# Mutating a nanobody against Arabidopsis FAD synthetase 1

The target is chloroplastic FAD synthetase 1 (RIBF1) from Arabidopsis thaliana.

Target sequence: AEGLSPVAGGIVALGKFDALHIGHRELAIQAARIGTPYLLSFVGLAEVLGWKPRAPIVAKCDRKRVLSSWASYCGNIAPVEFEIEFASVRHLNPQQFVEKLSRELRVCGVVAGENYRFGYRASGDASELVRLCKDFGISAYIINSVMDKNQVSVNTEEEDSKSKERGQVSSTRVRHALAAGDVRYVTELLGRPHRVISRTRTQDLTSKRGRISLQTSSLLNLPPGNGVYKACSLIVGDKHPISCKVIVDTSNLYIETEEERFHNSDESQEFQLLGIEFG

Starting nanobody, numbered sequentially along the chain: ELQLVESGGGLVQAGGSLTVSCAASGFTFSDYAMGWSRQAPGKERELVAAITSGGSTYYADTVKGRFTISRDNAKNTLYLQMNSLKPEDTAMYYCAAKPSYWGFDLSEDFDYWGQGTQVTVSG

This is the structural model for those sequences.
Amino acid sequence: AEGLSPVAGGIVALGKFDALHIGHRELAIQAARIGTPYLLSFVGLAEVLGWKPRAPIVAKCDRKRVLSSWASYCGNIAPVEFEIEFASVRHLNPQQFVEKLSRELRVCGVVAGENYRFGYRASGDASELVRLCKDFGISAYIINSVMDKNQVSVNTEEEDSKSKERGQVSSTRVRHALAAGDVRYVTELLGRPHRVISRTRTQDLTSKRGRISLQTSSLLNLPPGNGVYKACSLIVGDKHPISCKVIVDTSNLYIETEEERFHNSDESQEFQLLGIEFG
Amino acid sequence: ELQLVESGGGLVQAGGSLTVSCAASGFTFSDYAMGWSRQAPGKERELVAAITSGGSTYYADTVKGRFTISRDNAKNTLYLQMNSLKPEDTAMYYCAAKPSYWGFDLSEDFDYWGQGTQVTVSG
Repeated sequence: AEGLSPVAGGIVALGKFDALHIGHRELAIQAARIGTPYLLSFVGLAEVLGWKPRAPIVAKCDRKRVLSSWASYCGNIAPVEFEIEFASVRHLNPQQFVEKLSRELRVCGVVAGENYRFGYRASGDASELVRLCKDFGISAYIINSVMDKNQVSVNTEEEDSKSKERGQVSSTRVRHALAAGDVRYVTELLGRPHRVISRTRTQDLTSKRGRISLQTSSLLNLPPGNGVYKACSLIVGDKHPISCKVIVDTSNLYIETEEERFHNSDESQEFQLLGIEFG
Repeated sequence: ELQLVESGGGLVQAGGSLTVSCAASGFTFSDYAMGWSRQAPGKERELVAAITSGGSTYYADTVKGRFTISRDNAKNTLYLQMNSLKPEDTAMYYCAAKPSYWGFDLSEDFDYWGQGTQVTVSG
């Protein structure tokens, strides 16, 4: 019996980890307090459900970097993302899904948010998850939602302290903040600067008069709204970040820096990945 | 194309009851989570209640125990029964939809809204 899954004996955080925001990070932190932390993600949802896909908040190729940065919060163990094809679980009821976690994936425990829904037609909730996990010998831990608070809030016990909260940290808030161009607020929600990845033709990396021009169609994830962003960093390969100004418009993204060339010894490659951090 | 049409709003005395409904078309209703949001003048939109296609619900604390969300998948219709209405419940009520089956937080990420139906609570 050598069919052990990659997550066997681990503690899996359950959810939709599109933004990898501080609420998602909290699930990973709690998993790491209990055992080896994993994020269990579903792939192929849009294809199975016939949805029009949206641009991701985090580029797929950038997810491992983000998760690695969580190691310091997770006892020096970066959580690992494990992907399940949604088509393979789409019709499972809540009991069948927990049975899969226990008997096929062999997980030791799960961590989920209090508003988590699962199973066919999202029929299961966090209370049912706890009950079912007990039945199948898996530990289950329900985590309170992470609330969006000002980083420096002047709160008193006499005020209705809940009136000062801006609500739950969520992917929706991240998307709205990005659309508004509020990259500082995005940094607060994500716990990191937002990084946009472009798959850029190598020939386009040569700056002329300190400007690189990219089409927004080359971006692998969601940029901030139209505007001028003065405190940005350009990342080319493993080189030190280069300070820059970024101008975003509907069709184009312009990067202005004093560096004239950004190519490396890989000039034989037709495309390279370019990172742009906002903030 | 996805369409959400609300109806049933109106003027109600404080303490009264009202049911609003939402007719949905242009998508497979049973594949969507549905919800009700409200917006009073000068206020931000607030998610009031939501329901998955499998019947699991969410309610904002401000309406728990007074409002009941339900859906009829055969008729592609969403309902909100509002009891013990208060003047602060006065708002435009919007039907909302999100295509999601698994792993989402029911309290966030609604992408589509209808045009709304006005509920006014006097007294």

All structures and changes in binding described here are predicted by computation, not measured.

1. With D105Y, the predicted interface is likely worse than that of the starting design, which remains the template. Asp105, in the binder's CDR3, lies against target Asn115 and hydrogen-bonds to Gln168. Tyrosine gives up that bond, bonding instead to the backbone of target Leu14 and Gly113 and touching Gly15, Asn115 and Tyr116. Binder Thr52 also loses contact with target Ala122. The large ring reaches more of the target, but apparently too little is gained to make up for what it disturbs.

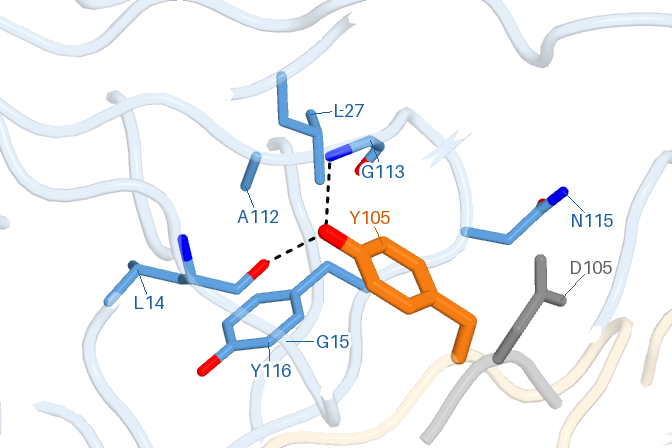
D105Y is shown with the old side chain in gray, the new one in orange, and target residues including Leu14, Gly113 and Asn115 in blue. Throughout, dashed lines are the polar contacts of just the one model drawn; only those that persist from model to model count as bonds in the text.

2. Against the target, the S107T mutant is predicted to perform better than the template. This CDR3 residue keeps its hydrogen bond to target Gln168 and now also rests against Asn115. Threonine retains the hydroxyl and adds a methyl group, which plausibly improves the fit. Elsewhere, binder Trp102 gains contact with target Phe118, and binder Asp109 forms a salt bridge with target Lys16. The mutant becomes the template.

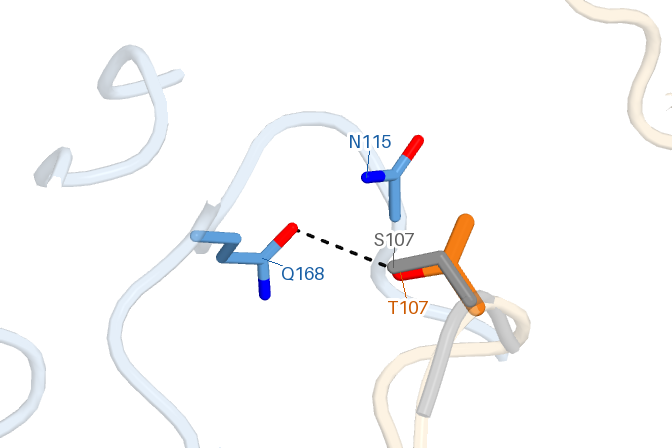
S107T is shown beside target Asn115 and Gln168.

3. As for G54E/T107S/E108D, the nanobody ends up binding far worse in the prediction. In CDR2, Gly54 makes a backbone-to-backbone hydrogen bond with target Arg121, whereas glutamate only leans on that residue. Binder Ser56 and Thr57 also lose their bonds to target Arg117. In CDR3, Ser107 gives up the contact with target Asn115, while Asp108 stays against target Ser170 and adds a bond to the Ser171 backbone. Glycine allows backbone shapes that other residues resist, so replacing it may unsettle CDR2, though no mutation is isolated here. The template stays.

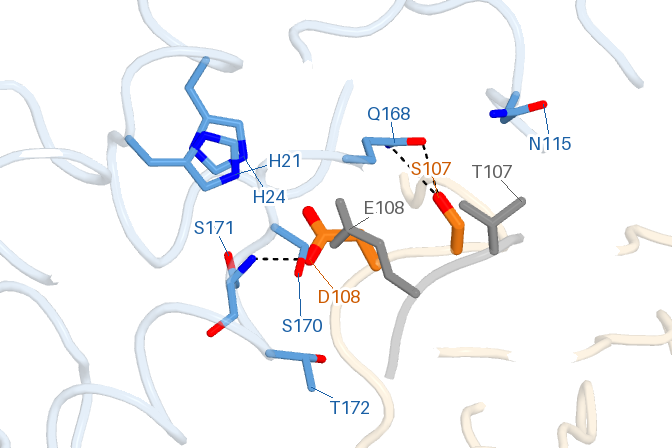
E108D and T107S are shown with target residues including Asn115, Gln168, Ser170 and Ser171.

4. Given T52W/Y58N/P99Y, predicted binding drops sharply. Binder Thr52 hydrogen-bonds to the backbone of target Ala122; tryptophan touches Ala122 and Arg117 but lacks that bond. Binder position 58 only grazes the target with either residue, and Tyr99 adds target Leu49 to the Trp51 contact that proline makes. Binder Thr57 and Phe104 both lose backbone bonds to target Arg117, suggesting that added bulk pushes the loops out of place. None of these mutations is kept.

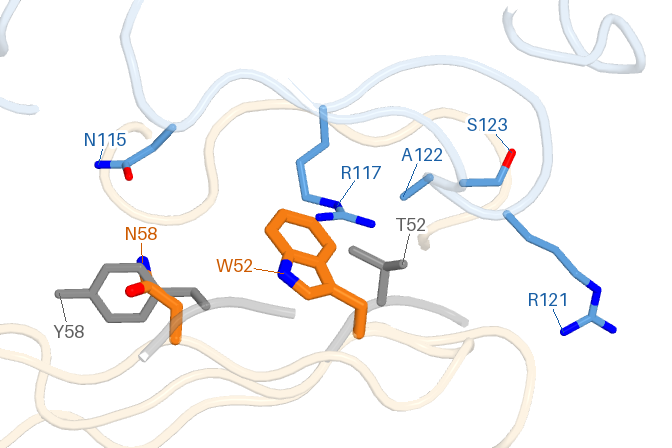
T52W and Y58N are shown with target residues including Asn115, Arg117 and Ala122.

5. I'd call S30D/D31Y/G35S/D109Q a predicted winner for binding. In CDR1, Ser30 only brushes target Arg121, while aspartate forms a salt bridge with it. Asp31 has no stable contact, while tyrosine settles against the hydrophobic side chains of target Leu49 and Trp51. Binder position 35 stays out of the interface. In CDR3, Gln109 loses the salt bridge to target Lys16 but keeps its backbone bond to Thr172 and lies against that residue. The new CDR1 contacts are a reasonable explanation, although the credit belongs to the set. All four mutations enter the template.

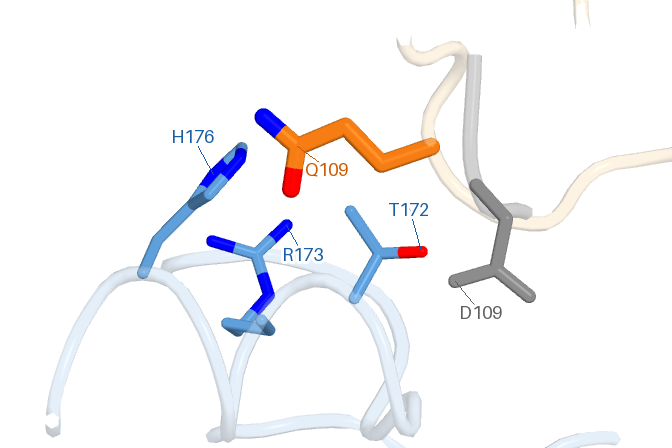
D109Q is shown near target Thr172, Arg173 and His176, with the old binder laid onto the new pose.

6. What is modeled here is S100D/Q109S, and it appears to impair binding severely. In the template's CDR3, Ser100 lightly touches target Trp51, and Gln109 holds target Thr172 through packing and a backbone bond. The mutant cannot be placed reliably on the target, so there are no new contacts to explain the loss. The template is unchanged.

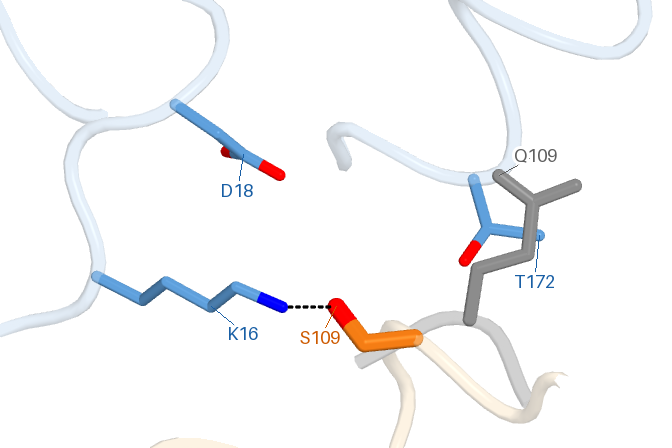
Q109S is shown near target Lys16, Asp18 and Thr172, with the old binder laid onto the new pose.

7. With T28D/L106I/T107S/Q109D, the computed interface is likely better than the template's. Binder Ile106 keeps leucine's backbone bond to target Asn115 and its contact with Arg117, and also fits against Asn115. The restored Ser107 holds the same contacts as threonine. The restored Asp109 hydrogen-bonds to target Ser170 and forms a salt bridge with Arg173, which neutral glutamine cannot do. Binder position 28 has no lasting contact either way. Closer packing and charge pairing may both contribute, and the whole set is carried forward.

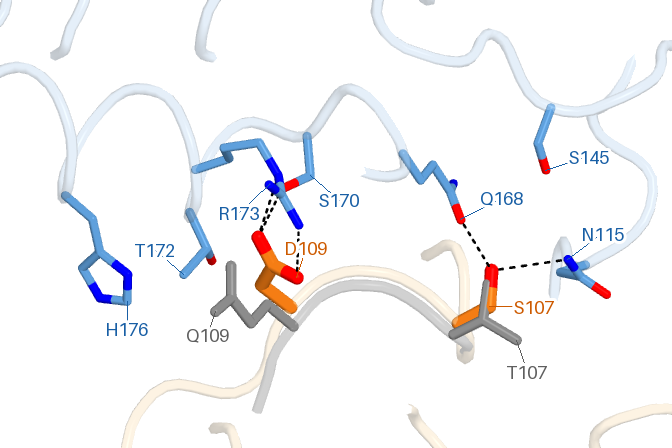
Q109D and T107S are shown with target residues including Asn115, Gln168, Ser170 and Arg173.

8. Against the target, the T62S mutant is expected to perform on par with the template. This framework residue goes from no stable contact to a glancing one with target Lys162. Binder Trp102 trades contacts with target Leu92 and Tyr120 for one with Phe118 and a bond to the Gly119 backbone. Removing a methyl group at the periphery seems to matter little, and the template keeps Thr62.

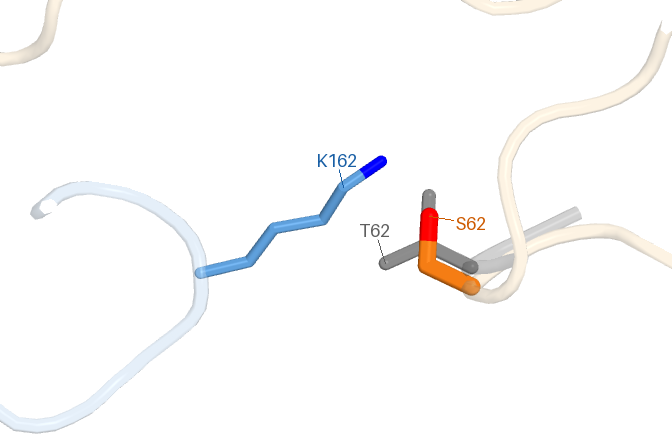
T62S is shown beside target Lys162.

9. As for D30E/G54Q, the modeled nanobody ends up binding far worse. Binder Glu30 makes a backbone bond to target Arg121 in place of aspartate's salt bridge. Binder Gln54 touches target Arg121 and Ser123 but loses glycine's backbone pairing with Arg121. The whole binder shifts, and its Thr52 loses the bond to target Ala122. As in mutant 3, replacing Gly54 accompanies a large loss, though the longer acid at position 30 could share the blame. The template stays.

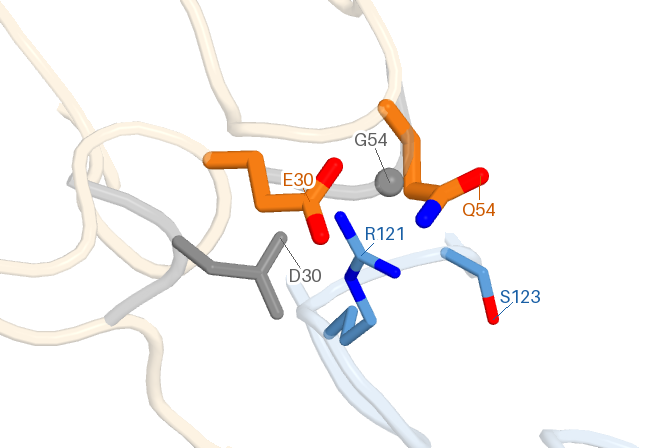
G54Q and D30E are shown with target Arg121 and Ser123.

10. Given K98Q, predicted binding stays level. Lys98 in CDR3 has no lasting contact, and glutamine only skims target Lys16. Binder Lys43 and Glu44 gain salt bridges to target Glu165 and Lys164, while binder Asp30 and Asp109 lose theirs to target Arg121 and Arg173. These changes may offset each other. The mutation is not kept.

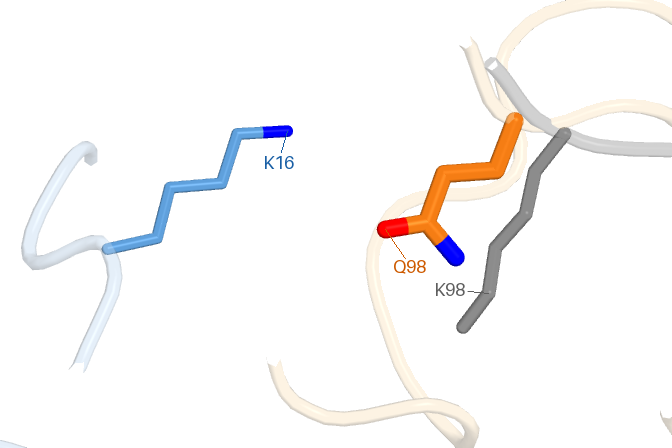
K98Q is shown beside target Lys16.

11. I'd call T62S/K98R neutral for predicted binding. Neither binder position engages the target steadily, before or after these conservative changes. Binder Thr52 gains a bond to the backbone of target Arg121, while binder Asp30 loses its salt bridge to the same residue. The template is retained.

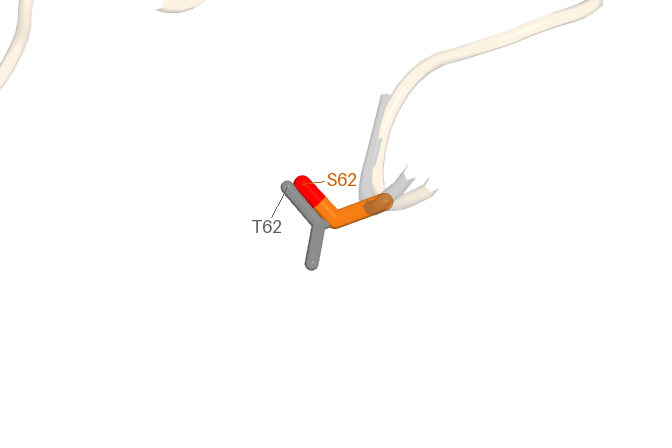
T62S is shown with no target residue close enough to draw.

12. What is modeled here is D28T/T62S/K98R, and it appears to enhance binding slightly. None of the three binder positions has a stable target contact with either its old or its new residue. The only difference from mutant 11 is the return to Thr28, which points to that mutation, at least in this combination, but the contacts do not explain the small gain. All three mutations join the template.

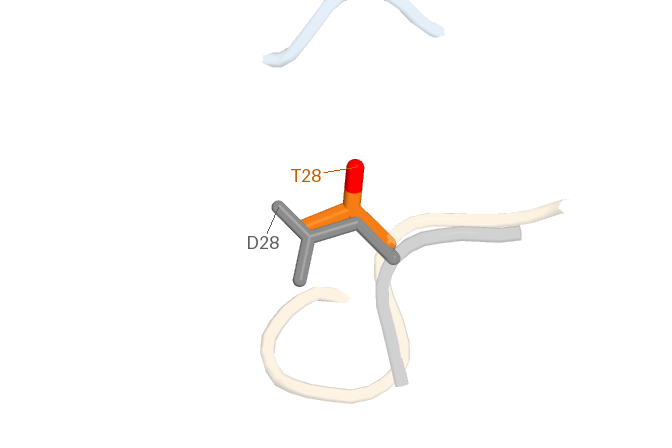
D28T is shown with no target residue near enough to draw.

13. With S35G, the predicted interface is likely equal to the template's. Neither residue at this CDR1 position makes a lasting contact with the target. The reversal suggests that G35S contributes little to the gain in mutant 5. The template keeps Ser35.

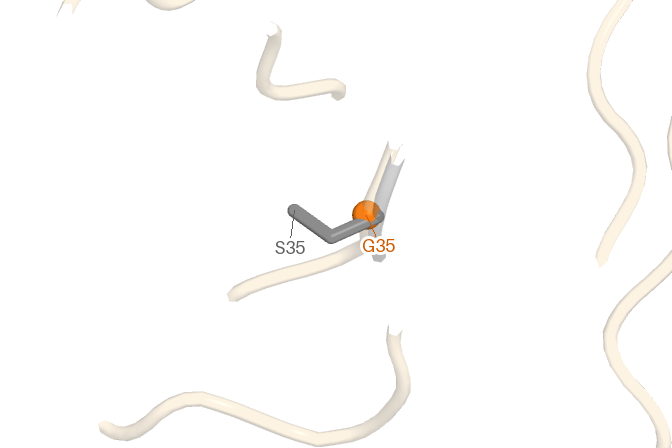
S35G is shown without target residues, as none lies close by.

14. Against the target, the I106Q/D109Q mutant is predicted to perform far worse than the template. It replaces binder Ile106, which sits against target Asn115 and Arg117, and removes the charge that pairs with target Arg173. No dependable bound arrangement emerges, so the new contacts are unknown. Because Gln109 is tolerated in mutant 5, suspicion falls on the polar residue at binder position 106, or on the combination. Neither mutation is kept.

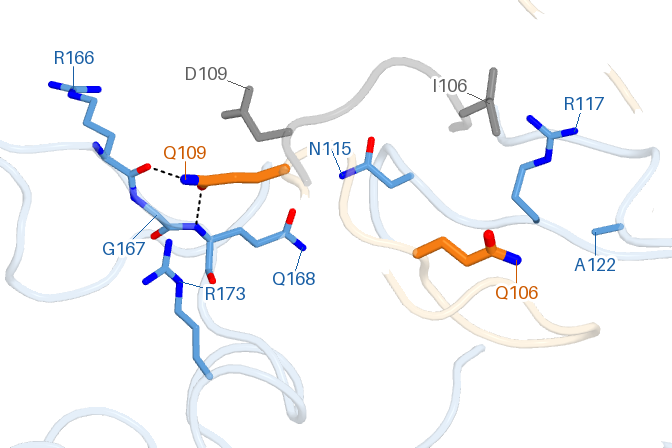
D109Q and I106Q are shown with target residues including Asn115, Arg117 and Arg173, with the old binder laid onto the new pose.

15. As for S62T/R98Q, the nanobody is predicted to bind about as well as before. Binder position 62 stays clear of the target, and Gln98 makes faint contact with target Arg54 and Thr172, where arginine has no steady partner. Binder Tyr31 loses its packing against target Trp51, and binder Asp109 and Asp111 lose bonds to target Ser170 and Thr172, at little apparent cost. The template stands.

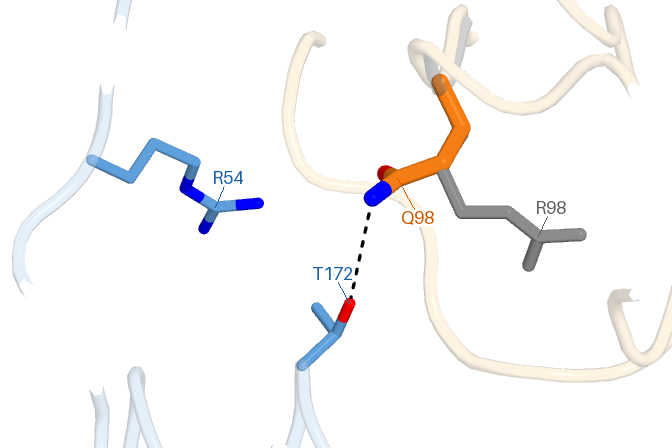
R98Q is shown with target Arg54 and Thr172.

The best design overall is mutant 12, which differs from the start by S30D/D31Y/G35S/T62S/K98R/L106I. It is predicted to bind far better than the starting nanobody, and its interface is modeled with confidence.

Final sequence: ELQLVESGGGLVQAGGSLTVSCAASGFTFDYYAMSWSRQAPGKERELVAAITSGGSTYYADSVKGRFTISRDNAKNTLYLQMNSLKPEDTAMYYCAARPSYWGFDISEDFDYWGQGTQVTVSG

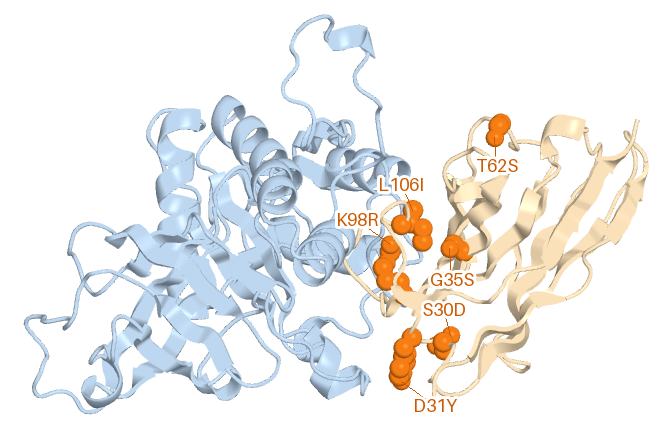
The final complex is shown with the target in pale blue, the binder in pale orange, and the side chains that differ from the start as orange spheres.

The predictions favor a binder that grips the target from Asn115 to Ala122 with hydrogen bonds, many of them through the backbone. These come from Thr52, Ser53, Gly54, Ser56 and Thr57 in CDR2, and from CDR3 residues including Tyr101, Gly103, Phe104 and Ile106. Binder Trp102, never mutated here, sits among the hydrophobic target residues Phe42, Phe86, Val89 and Phe97.

Around that core, the favored binder has an aromatic residue at 31 for target Leu49 and Trp51, and aspartates at 30 and 109 for target Arg121 and Arg173. Facing target Asn115 and Gln168, it keeps Asp105, a branched hydrophobic residue at 106 and a small hydroxyl side chain at 107. The preferences at 30, 31, 106 and 109 are inferred from combined mutations. Binder positions 35, 62 and 98 tolerate the changes tried.

The predictions disfavor tyrosine at binder position 105. On the evidence of combined mutants, they also argue against bulk at 52, replacing Gly54, a polar residue at 106 and the S100D/Q109S pair. Extra contacts tend to help in these models when the existing hydrogen bonds survive.